Researcher: One phenylalanine stands out on this target, a four-helix bundle protein from Gammaproteobacteria. It sits on a helix between basic and greasy neighbours, and a three-helix minibinder is modelled against it. These are the two chains.

Target: MKTANSAQATPVAIHDCHQLLAWIIPQLDHFPQARRFTLGEKLEWLLMDVLEFLLEAAYQKGDAKLQMLARANRKLAVARHLWRLGFELKVCSFNAYQHGAELMVDLRKALFSRIVVTGMPEHAGAARRVVEQQTVEPALRQPQQEPAR

Starting binder: MSFDYAALLESEQGVKKLVSALMKKYNLTESELEQGVDDVFDVIEKNVDPSTIESKIDEIFKKFR

Predicted complex (target, then binder):
């Protein structure tokens, strides 16, 4: 299920980030108090920053969008390292760590895909959208075009 | 672990270099790159040895060549 234009659909990365936040924030409330106000607070703010950058990216194009996505990617990388540190310090159980790590990998994968697509030459999806009368390439996009679908 | 590729993803210029290099090296259309992107991610995510990443990415795109 997806619209023909991902710019109008809820991006998978935003969905995954929201799912991660909804799950992980209650987990952070269970951290021992000393860790909650250091590691837990940092994790929460990093992941909220990821969501903010993803939401802002949805309103951007080209280089500005890439910058927002790259910032989100960097914040998520830090959050992943700190989540593993929490497990190593025994702040969360193995089962909680594993689940949070899986949600973070899901988010990383969706973010990576969006970054790569956004980094493609400008005349890719955006050009097709801009010329949405693209109706037409008279001859099926020069026959050599890969079957888009 | 996969810091080389992660570093490229930290800036707009790095992302463009990565995309351009992949498309040129394997003579990919954008559709072909998009089809392989999840597998490229899996290679980067699971690979601890940067020297083997390129050969594993070669395998991903071999089917388009």
């Amino acid at each position: 299920m997806k619209t023909a234009n991902s710019a109008q659909a809820t991006p998978v990365a935003i969905h995954d980030c929201h799912q991660l936040l909804a799950w992980i924030i209650p987990q952070l409330d269970h951290f021992p108090q000393a860790r909650r106000f250091t590691l837990g607070e940092k994790l929460e703010w990093l992941l909220m920053d990821v969501l903010e950058f993803l939401l802002e990216a949805a309103y951007q194009k080209g280089d500005a969008k890439l910058q927002m996505l790259a910032r989100a990617n960097r914040k998520l990388a830090v959050a992943r390292h700190l989540w593993r540190l929490g497990f190593e310090l025994k702040v969360c159980s193995f089962n909680a760590y594993q689940h949070g790590a899986e949600l973070m990998v899901d988010l990383r994968k969706a973010l990576f895909s969006r970054i790569v697509v956004t980094g493609m030459p400008e005349h890719a999806g955006a050009a097709r959208r801009v010329v949405e009368q693209q109706t037409v390439e008279p001859a099926l996009r020069q026959p050599q075009q890969e079957p888009a679908r | 672990m996969s810091f080389d590729y992660a570093a490229l993803l930290e800036s707009e210029q790095g992302v463009k270099k990565l995309v351009s290099a992949l498309m040129k090296k394997y003579n990919l259309t954008e559709s072909e790159l998009e089809q392989g992107v999840d597998d490229v991610f899996d290679v980067i995510e699971k690979n601890v040895d940067p020297s083997t990443i390129e050969s594993k990415i070669d395998e991903i795109f071999k089917k388009f060549r």

How does the starting binder use that phenylalanine?

Modeller: It is target F112, and binder helices 1, 2 and 3 all reach it. L9 comes from helix 1, while V37, V40, F41 and I44 come from helix 3. On helix 2, V15 and V19 cover a greasy strip formed by target L66, I115, V116, G119 and M120. Around the rim, charges pair up: binder K16 with target D63, D42 with K109, and E45 with R80 and R108. The structures are predicted, and so are the binding outcomes, which are judged from the modelled interfaces and not from any measurement.

Researcher: Start with F41, then, the binder's own aromatic on helix 3. The first candidate is F41L+E45Q. What do those residues touch, and what happens?

Modeller: In the template, F41 lies against target V105, R108, K109 and F112, and E45 forms salt bridges with R80 and R108. The candidate comes out far behind in the prediction, so the template stays. The model gives no reliable placement for either new side chain. Leucine lacks the aromatic ring and glutamine lacks the charge, so either loss may contribute; the pair cannot say which.

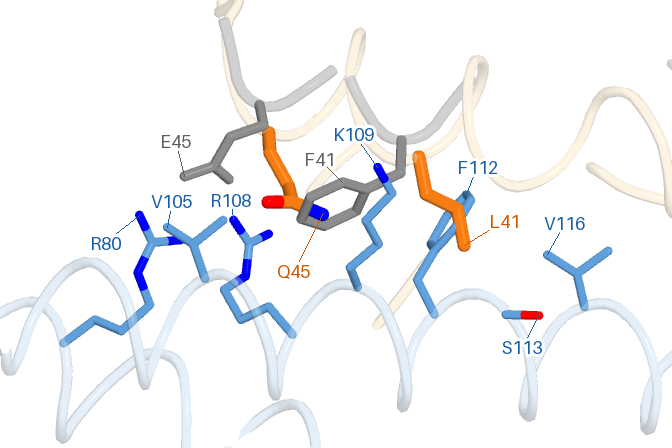
F41L+E45Q on the binder, with the old side chains gray, the new ones orange, and target residues including R80, R108, K109 and F112 blue. Dashes in these pictures mark polar contacts in a single prediction; the description keeps to bonds found in a majority of the models.

Researcher: Next is V15I+E34K. V15 on helix 2 touches target L66 and I115, and E34 on helix 3 touches V117. Does the template tolerate a slightly larger greasy residue together with a reversed charge?

Modeller: This candidate is predicted to be harmless, about level with the template, which is kept. I15 still meets I115 but no longer L66, while K34 stays on V117 and adds M120. Isoleucine is as greasy as valine and only a little larger, which probably explains why so little changes at 15.

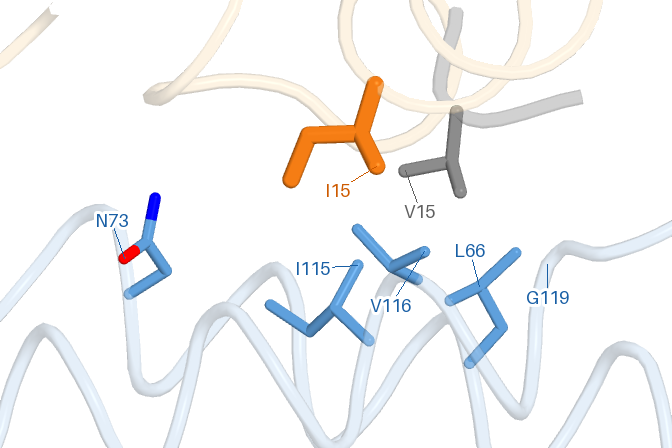
V15I on binder helix 2, drawn with target L66, I115, V116 and G119.

Researcher: Position 15 again, this time with a polar group: V15T+E45Q. The old contacts are the same, L66 and I115 for V15, and the R80 and R108 salt bridges for E45.

Modeller: The edits are predicted to be strongly harmful together, and the template is unchanged. The binder shifts. T15 now touches F112, I115 and V116, and Q45 keeps only a hydrogen bond to R108. Elsewhere, V19 loses G119 and V40 loses F112. Threonine's hydroxyl is likely a poor match for such a greasy patch, though E45Q may share the blame.

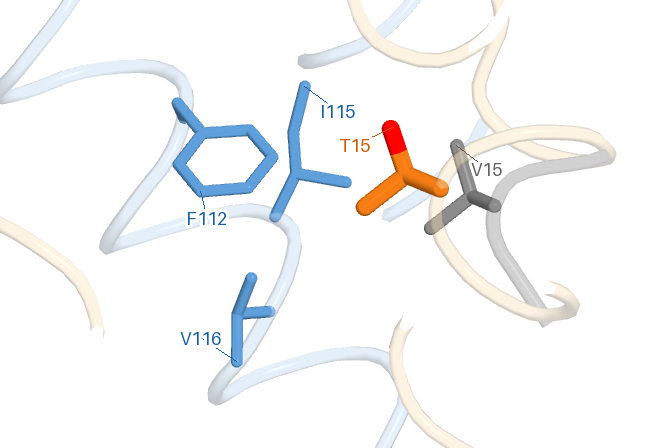
V15T on binder helix 2, with the old binder laid onto the new pose and target F112, I115 and V116 shown.

Researcher: One turn along helix 2 is K16, which pairs with target D63 and rests on L66. The candidate is K16F+E32Q. Does E32 matter?

Modeller: E32, on helix 3, has no steady contact with the target before or after its edit. The candidate is computed to be unfavorable, plainly so, and the template stands. F16 reaches L66, I115 and G119, but the binder shifts, and neighbouring E12 leaves D63 and L66. Phenylalanine's bulk may be what this spot accommodates poorly.

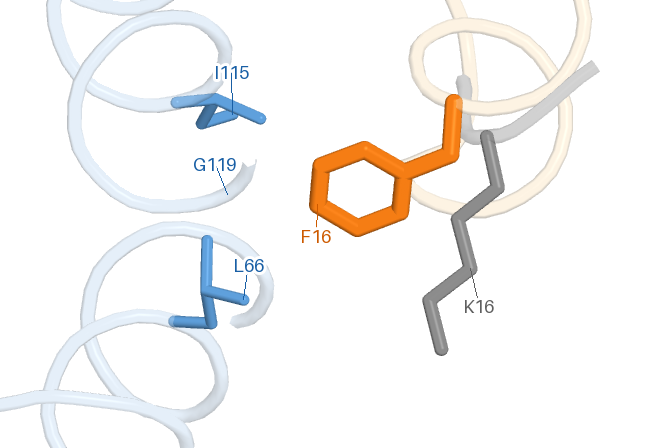
K16F on binder helix 2, with the old binder laid onto the new pose beside target L66, I115 and G119.

Researcher: What about E12P+V40R? One edit is at the start of helix 2, the other in the middle of helix 3.

Modeller: E12 touches target D63 and L66, and its negative charge sits close to D63's. V40 rests on F112. Together, the edits are predicted to destabilize the complex severely, so the template carries on. No trustworthy position emerges for P12 or R40. A charged arginine in place of a valine against F112 is one plausible cause, but the proline cannot be cleared.

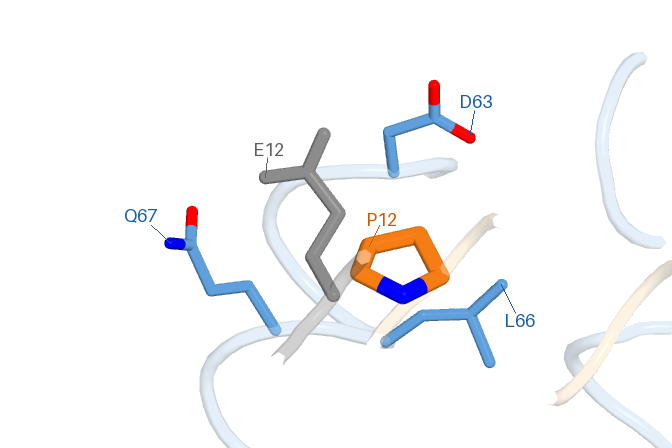
E12P at the start of binder helix 2, with target D63, L66 and Q67.

Researcher: Stay with E12 and its like-charged neighbour D63. The candidate is E12T+V15I, where V15 still starts from L66 and I115.

Modeller: This one comes out ahead in the prediction, by a plain margin, and becomes the new template. T12 touches D63, L66 and Q67, and I15 holds both L66 and I115. Removing a negative charge from beside D63 probably helps. V15I was neutral in its earlier pairing, but neither edit has been tried alone.

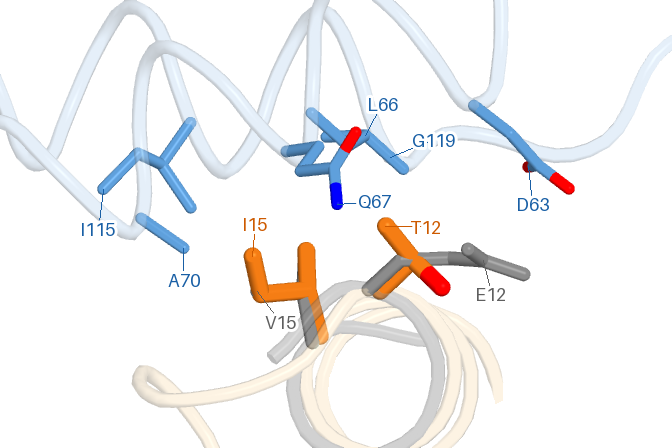
E12T+V15I on binder helix 2, with target D63, L66, Q67, A70 and I115 among the residues drawn.

Researcher: From that template, E34D+D42A alters two acids on helix 3. E34 touches V117, and D42 forms a salt bridge with K109. What does the model show?

Modeller: The candidate falls plainly behind, and the template is retained. The binder settles in a different pose. There, D34 forms salt bridges with R80 and R108, and its backbone hydrogen-bonds to R108. A42 has no steady contact. Alanine cannot pair with K109, which may outweigh what D34 gains.

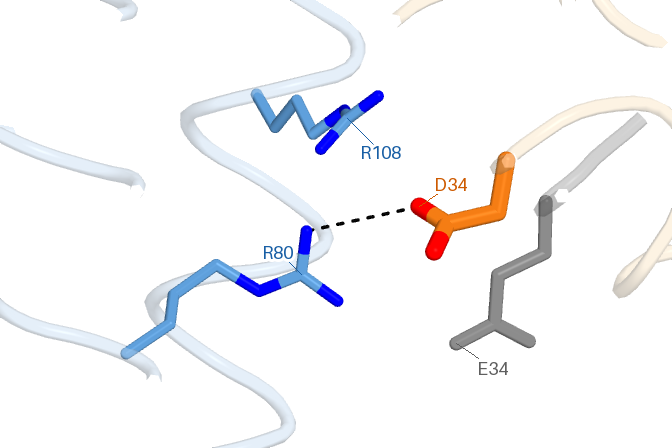
E34D on binder helix 3, with the old binder laid onto the new pose and target R80 and R108 shown.

Researcher: Now the greasy face of helix 3: L33Y+V37A. The first residue touches V116 and M120, the second F112, S113 and V116.

Modeller: That pair is computed to be highly unfavorable, leaving the template in place. The model cannot settle where Y33 or A37 would lie. Alanine offers less greasy surface than valine, and tyrosine brings a hydroxyl, so both could weaken the packing. Their separate effects are unknown.

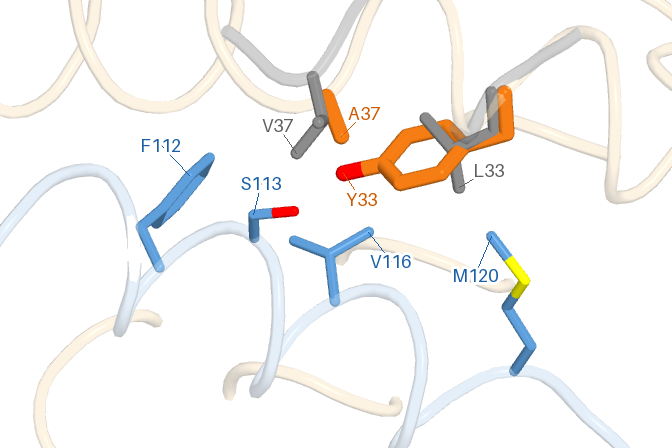
L33Y+V37A on binder helix 3, laid onto the earlier design's pose, with target F112, S113, V116 and M120.

Researcher: T12I+V19Q makes one helix 2 residue greasier and another more polar. T12 is on D63, L66 and Q67; V19 is on V116, G119 and M120. How does the trade work out?

Modeller: It is predicted to be harmful, by a clear margin, and the template holds. The pose is different again: I12 only grazes target V12, and Q19 lies against K109. Glutamine is a polar replacement for a valine that sat among greasy residues, a likely part of the problem, with T12I unresolved.

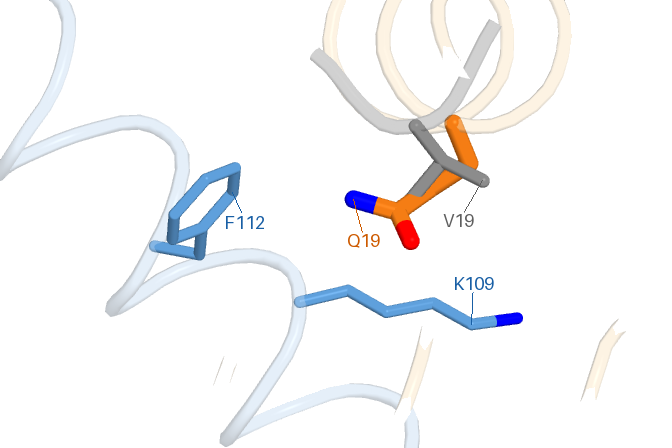
V19Q on binder helix 2, with the old binder laid onto the new pose near target K109 and F112.

Researcher: Two modest-looking edits follow, T12S+E30Q. T12 has the contacts just described, and E30, at the start of helix 3, touches M120.

Modeller: The prediction puts this candidate far behind the template, which does not change. Neither S12 nor Q30 is placed with any confidence. Serine is threonine without a methyl group, and glutamine is about the size of glutamate, so the contacts do not explain so large a drop.

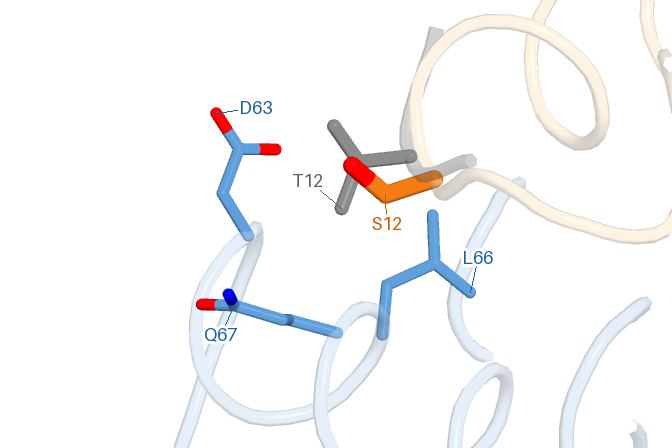
T12S on binder helix 2, with target D63, L66 and Q67.

Researcher: Back to K16, still paired with D63 and resting on L66. The candidate is Q13E+K16L, and Q13 has no steady target contact. Is the salt bridge worth keeping?

Modeller: Giving it up does no damage here: the pair is predicted to stabilize the complex, a plain gain, and becomes the new template. L16 touches G119 and H123, while E13 still has no steady contact. A small shift brings I15 onto F112, T12 onto A70, and E10 into a salt bridge with R80. Leucine is greasy yet less bulky than phenylalanine, which may suit this spot, although Q13E came with it.

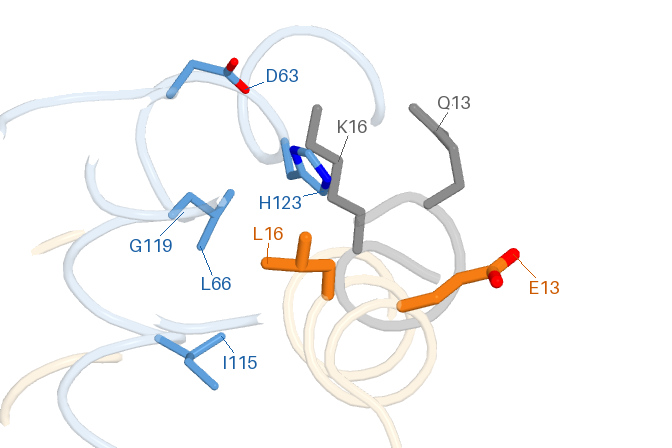
K16L+Q13E on binder helix 2, with target D63, L66, I115, G119 and H123.

Researcher: With that template, try aromatics on helix 3: E30W+F41Y. E30 now touches M120 and P121, and F41 still covers V105, R108, K109 and F112.

Modeller: The two are predicted to be very harmful, so the template remains. W30 touches V117, M120 and E122, and its side chain hydrogen-bonds to the backbone of P121. Y41 keeps R108, K109 and F112 but loses V105. L33 also leaves V116, and E10 loses its salt bridge with R80. The tryptophan's extra contacts apparently do not make up for these losses.

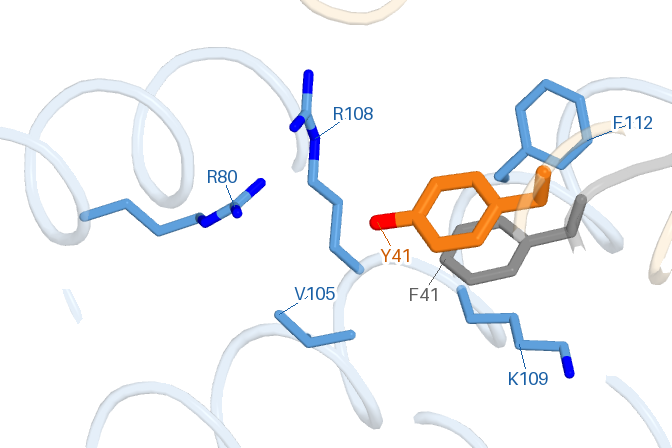
F41Y on binder helix 3, with target R80, V105, R108, K109 and F112.

Researcher: What if position 15 goes back to valine while D42 loses its charge? That is I15V+D42N. I15 is on F112 and I115, and D42 is paired with K109.

Modeller: The result is a clear step down in the prediction, and the template is kept. V15 touches the same two residues, and N42 hydrogen-bonds to K109. Asparagine is neutral, so it cannot replace the salt bridge, which may be the cost. The slightly smaller valine could also contribute.

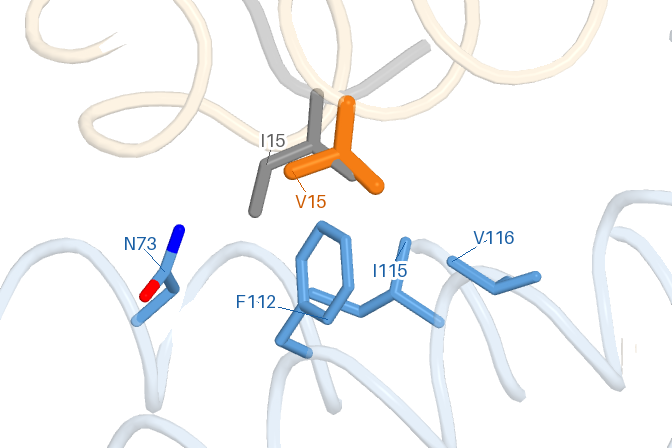
I15V on binder helix 2, with target N73, F112, I115 and V116.

Researcher: F41 once more, now as a branched aliphatic: S11G+F41I. S11 is in the loop before helix 2 and just grazes N73. F41 has its usual four contacts.

Modeller: This candidate is computed to be strongly unfavorable, and the template survives. I41 keeps K109 and F112 but loses V105 and R108, while G11 still only grazes N73. E45 gains a salt bridge with R80 as E10 loses its own. Isoleucine has no aromatic ring and covers less of the site, a likely reason, though S11G is not ruled out.

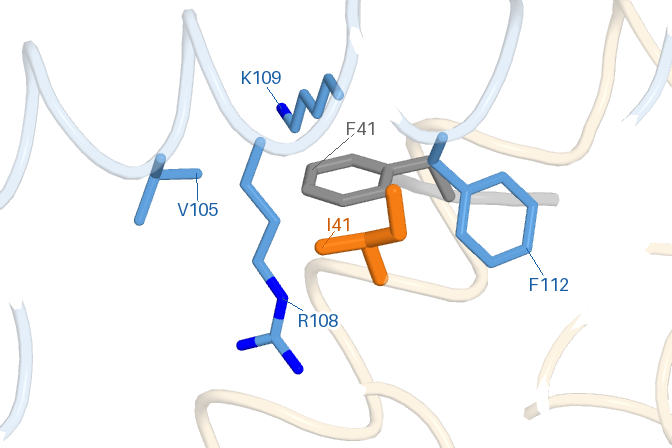
F41I on binder helix 3, with target V105, R108, K109 and F112.

Researcher: The next candidate is T12S+F41L. In this template T12 touches A70 and I115 and hydrogen-bonds to N73. Does the new setting change the answer for either edit?

Modeller: Apparently not. The pair is predicted to destabilize the complex by a wide margin, and the template is untouched. Once more, the model finds no dependable position for S12 or L41. Losing the aromatic ring at 41 fits the result, but each edit has only been seen with a partner.

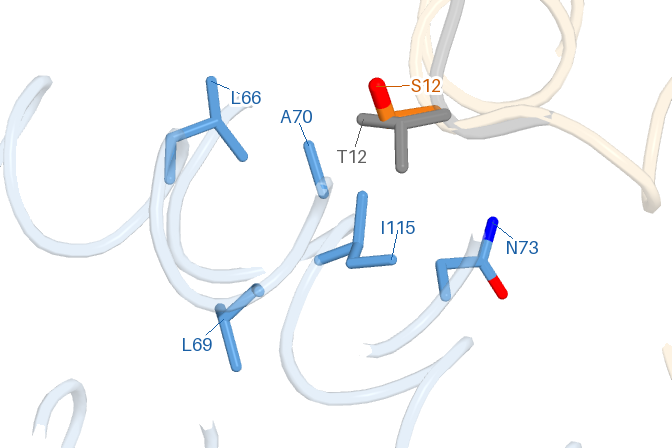
T12S on binder helix 2, laid onto the earlier design's pose, with target L66, A70, N73 and I115 among the residues drawn.

Researcher: Then N27Q+E45D. N27 is in the loop before helix 3, without steady target contact. E45 touches V105 and forms a salt bridge with R108. Does keeping the negative charge help?

Modeller: The candidate ends up far behind, so the template goes forward as it was. Neither Q27 nor D45 has a position worth trusting. Aspartate keeps the charge on a shorter side chain and may not reach as well, but that hardly accounts for so steep a fall.

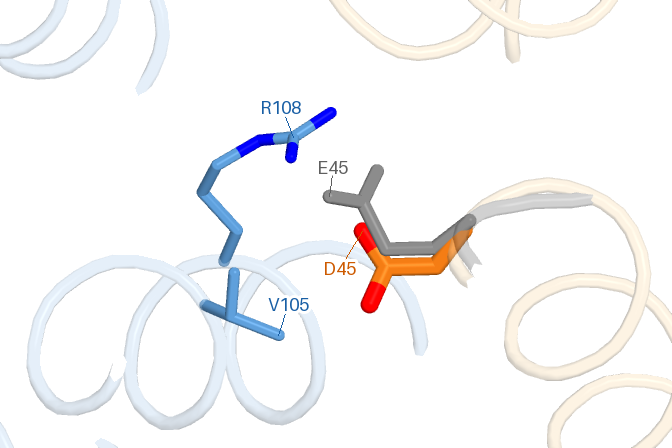
E45D on binder helix 3, laid onto the earlier design's pose, with target V105 and R108.

Researcher: A6Q+V19A trims a contact residue. V19 touches V116 and M120, and A6 on helix 1 touches nothing steadily. Is the smaller side chain enough?

Modeller: It seems to be. The candidate is predicted to be harmless, roughly level, and the template is not replaced. A19 keeps V116 but gives up M120, Q6 stays free of steady contact, and L16 gains I115. Alanine is small but still nonpolar, which may be why the site accepts it.

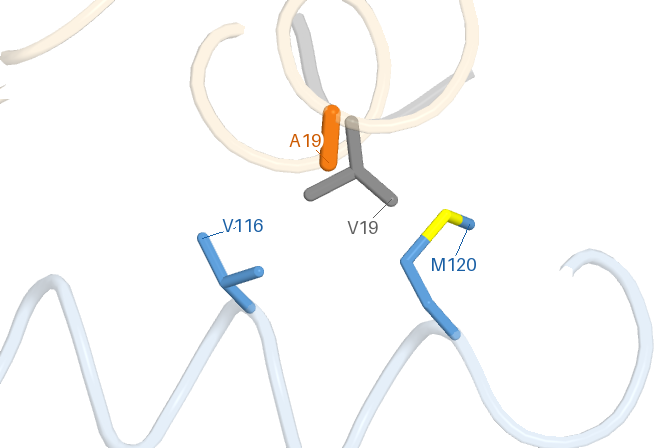
V19A on binder helix 2, with the old binder laid onto the new pose beside target V116 and M120.

Researcher: Try tryptophan at 30 with a different partner: E30W+D42Q. E30 is on M120 and P121, and D42 is in its salt bridge with K109.

Modeller: Together they are predicted to be severely harmful, and the template stays put. W30 touches M120 and H123, and Q42 only grazes K109. L18 loses F112, L33 loses V116, and E34 loses V117. Neutral glutamine gives up the charge pairing with K109, one probable cost, and the bulky tryptophan may be another.

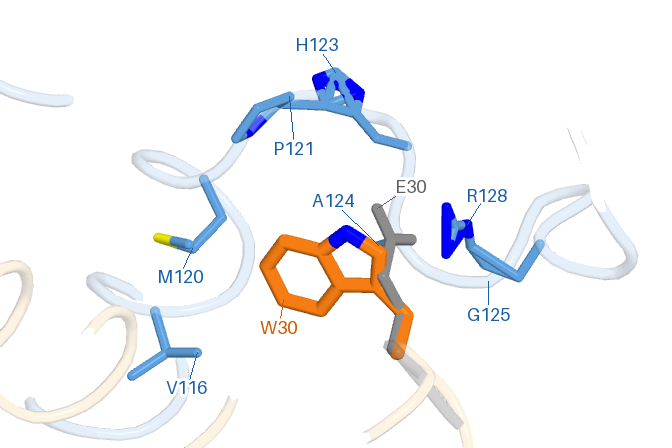
E30W on binder helix 3, with the old binder laid onto the new pose near target M120, P121 and H123.

Researcher: And L9I+E45V? L9 on helix 1 rests on F112. E45 touches V105 and pairs with R108, so this edit removes the charge altogether.

Modeller: Even so, the candidate is computed to be favorable, plainly ahead, and it becomes the template. I9 stays on F112, and V45 barely meets R108. E10's backbone now hydrogen-bonds to N73, and L16 gains L66. Isoleucine is close to leucine in size and greasiness, so the kept contact makes sense, but the contacts do not fully explain the gain.

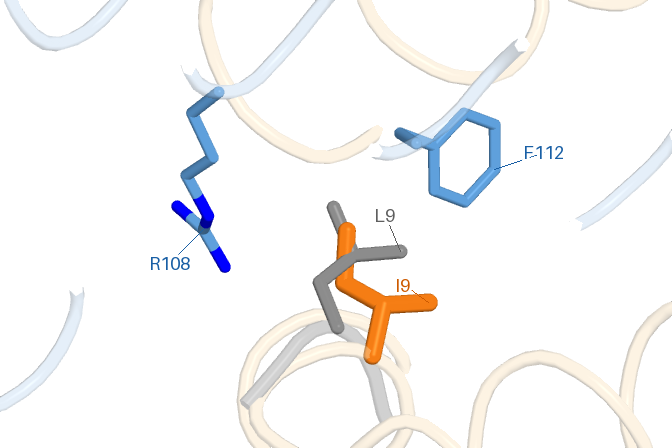
L9I on binder helix 1, with the old binder laid onto the new pose near target R108 and F112.

Researcher: Which design is the overall best, and how does it differ from the start?

Modeller: It is this last template, carrying L9I, E12T, Q13E, V15I, K16L and E45V. It is predicted to be far better than the starting binder, with a confidently modelled interface. Whether it binds in reality is unknown.

Final binder: MSFDYAALIESTEGILKLVSALMKKYNLTESELEQGVDDVFDVIVKNVDPSTIESKIDEIFKKFR

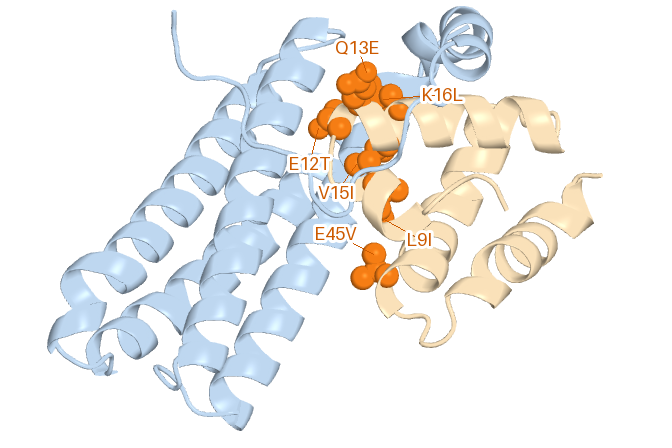
The whole final complex, with the target pale blue, the binder pale orange, and the side chains that differ from the start as orange spheres.

Researcher: So what does this target want from a binder?

Modeller: Above all, the predictions favor phenylalanine at binder 41, against target V105, R108, K109 and F112. Leucine, isoleucine and tyrosine all fall far behind there, though always alongside another edit. Around F112, I115, V116 and M120, they favor greasy side chains: isoleucine at 9 and 15, leucine at 33, and valine at 37. At 19, alanine does about as well as valine, while glutamine appears in a losing pair. Threonine at 15 is best avoided.

At 16, leucine looks better than lysine or bulky phenylalanine, so the salt bridge with D63 seems dispensable. At 12, threonine avoids glutamate's clash of charge with D63. Serine, isoleucine and proline all appear in losing pairs, for reasons that remain unclear.

The basic rim calls for selective use of acids. Aspartate at 42 pairs with K109, and the candidates with alanine, asparagine or glutamine there all lose ground. In the final model, E10 pairs with R80 and R108, and D38 contacts K109 and hydrogen-bonds to S113, but neither was varied. At 45, valine is in the winning pair while glutamine and aspartate are in losing ones, so charge is not essential there. At 30, glutamate is the safer choice: both tryptophan candidates fall far behind despite touching the target, a reminder that more contact does not guarantee a better prediction. Since every candidate combines two edits, these are leanings to test one at a time.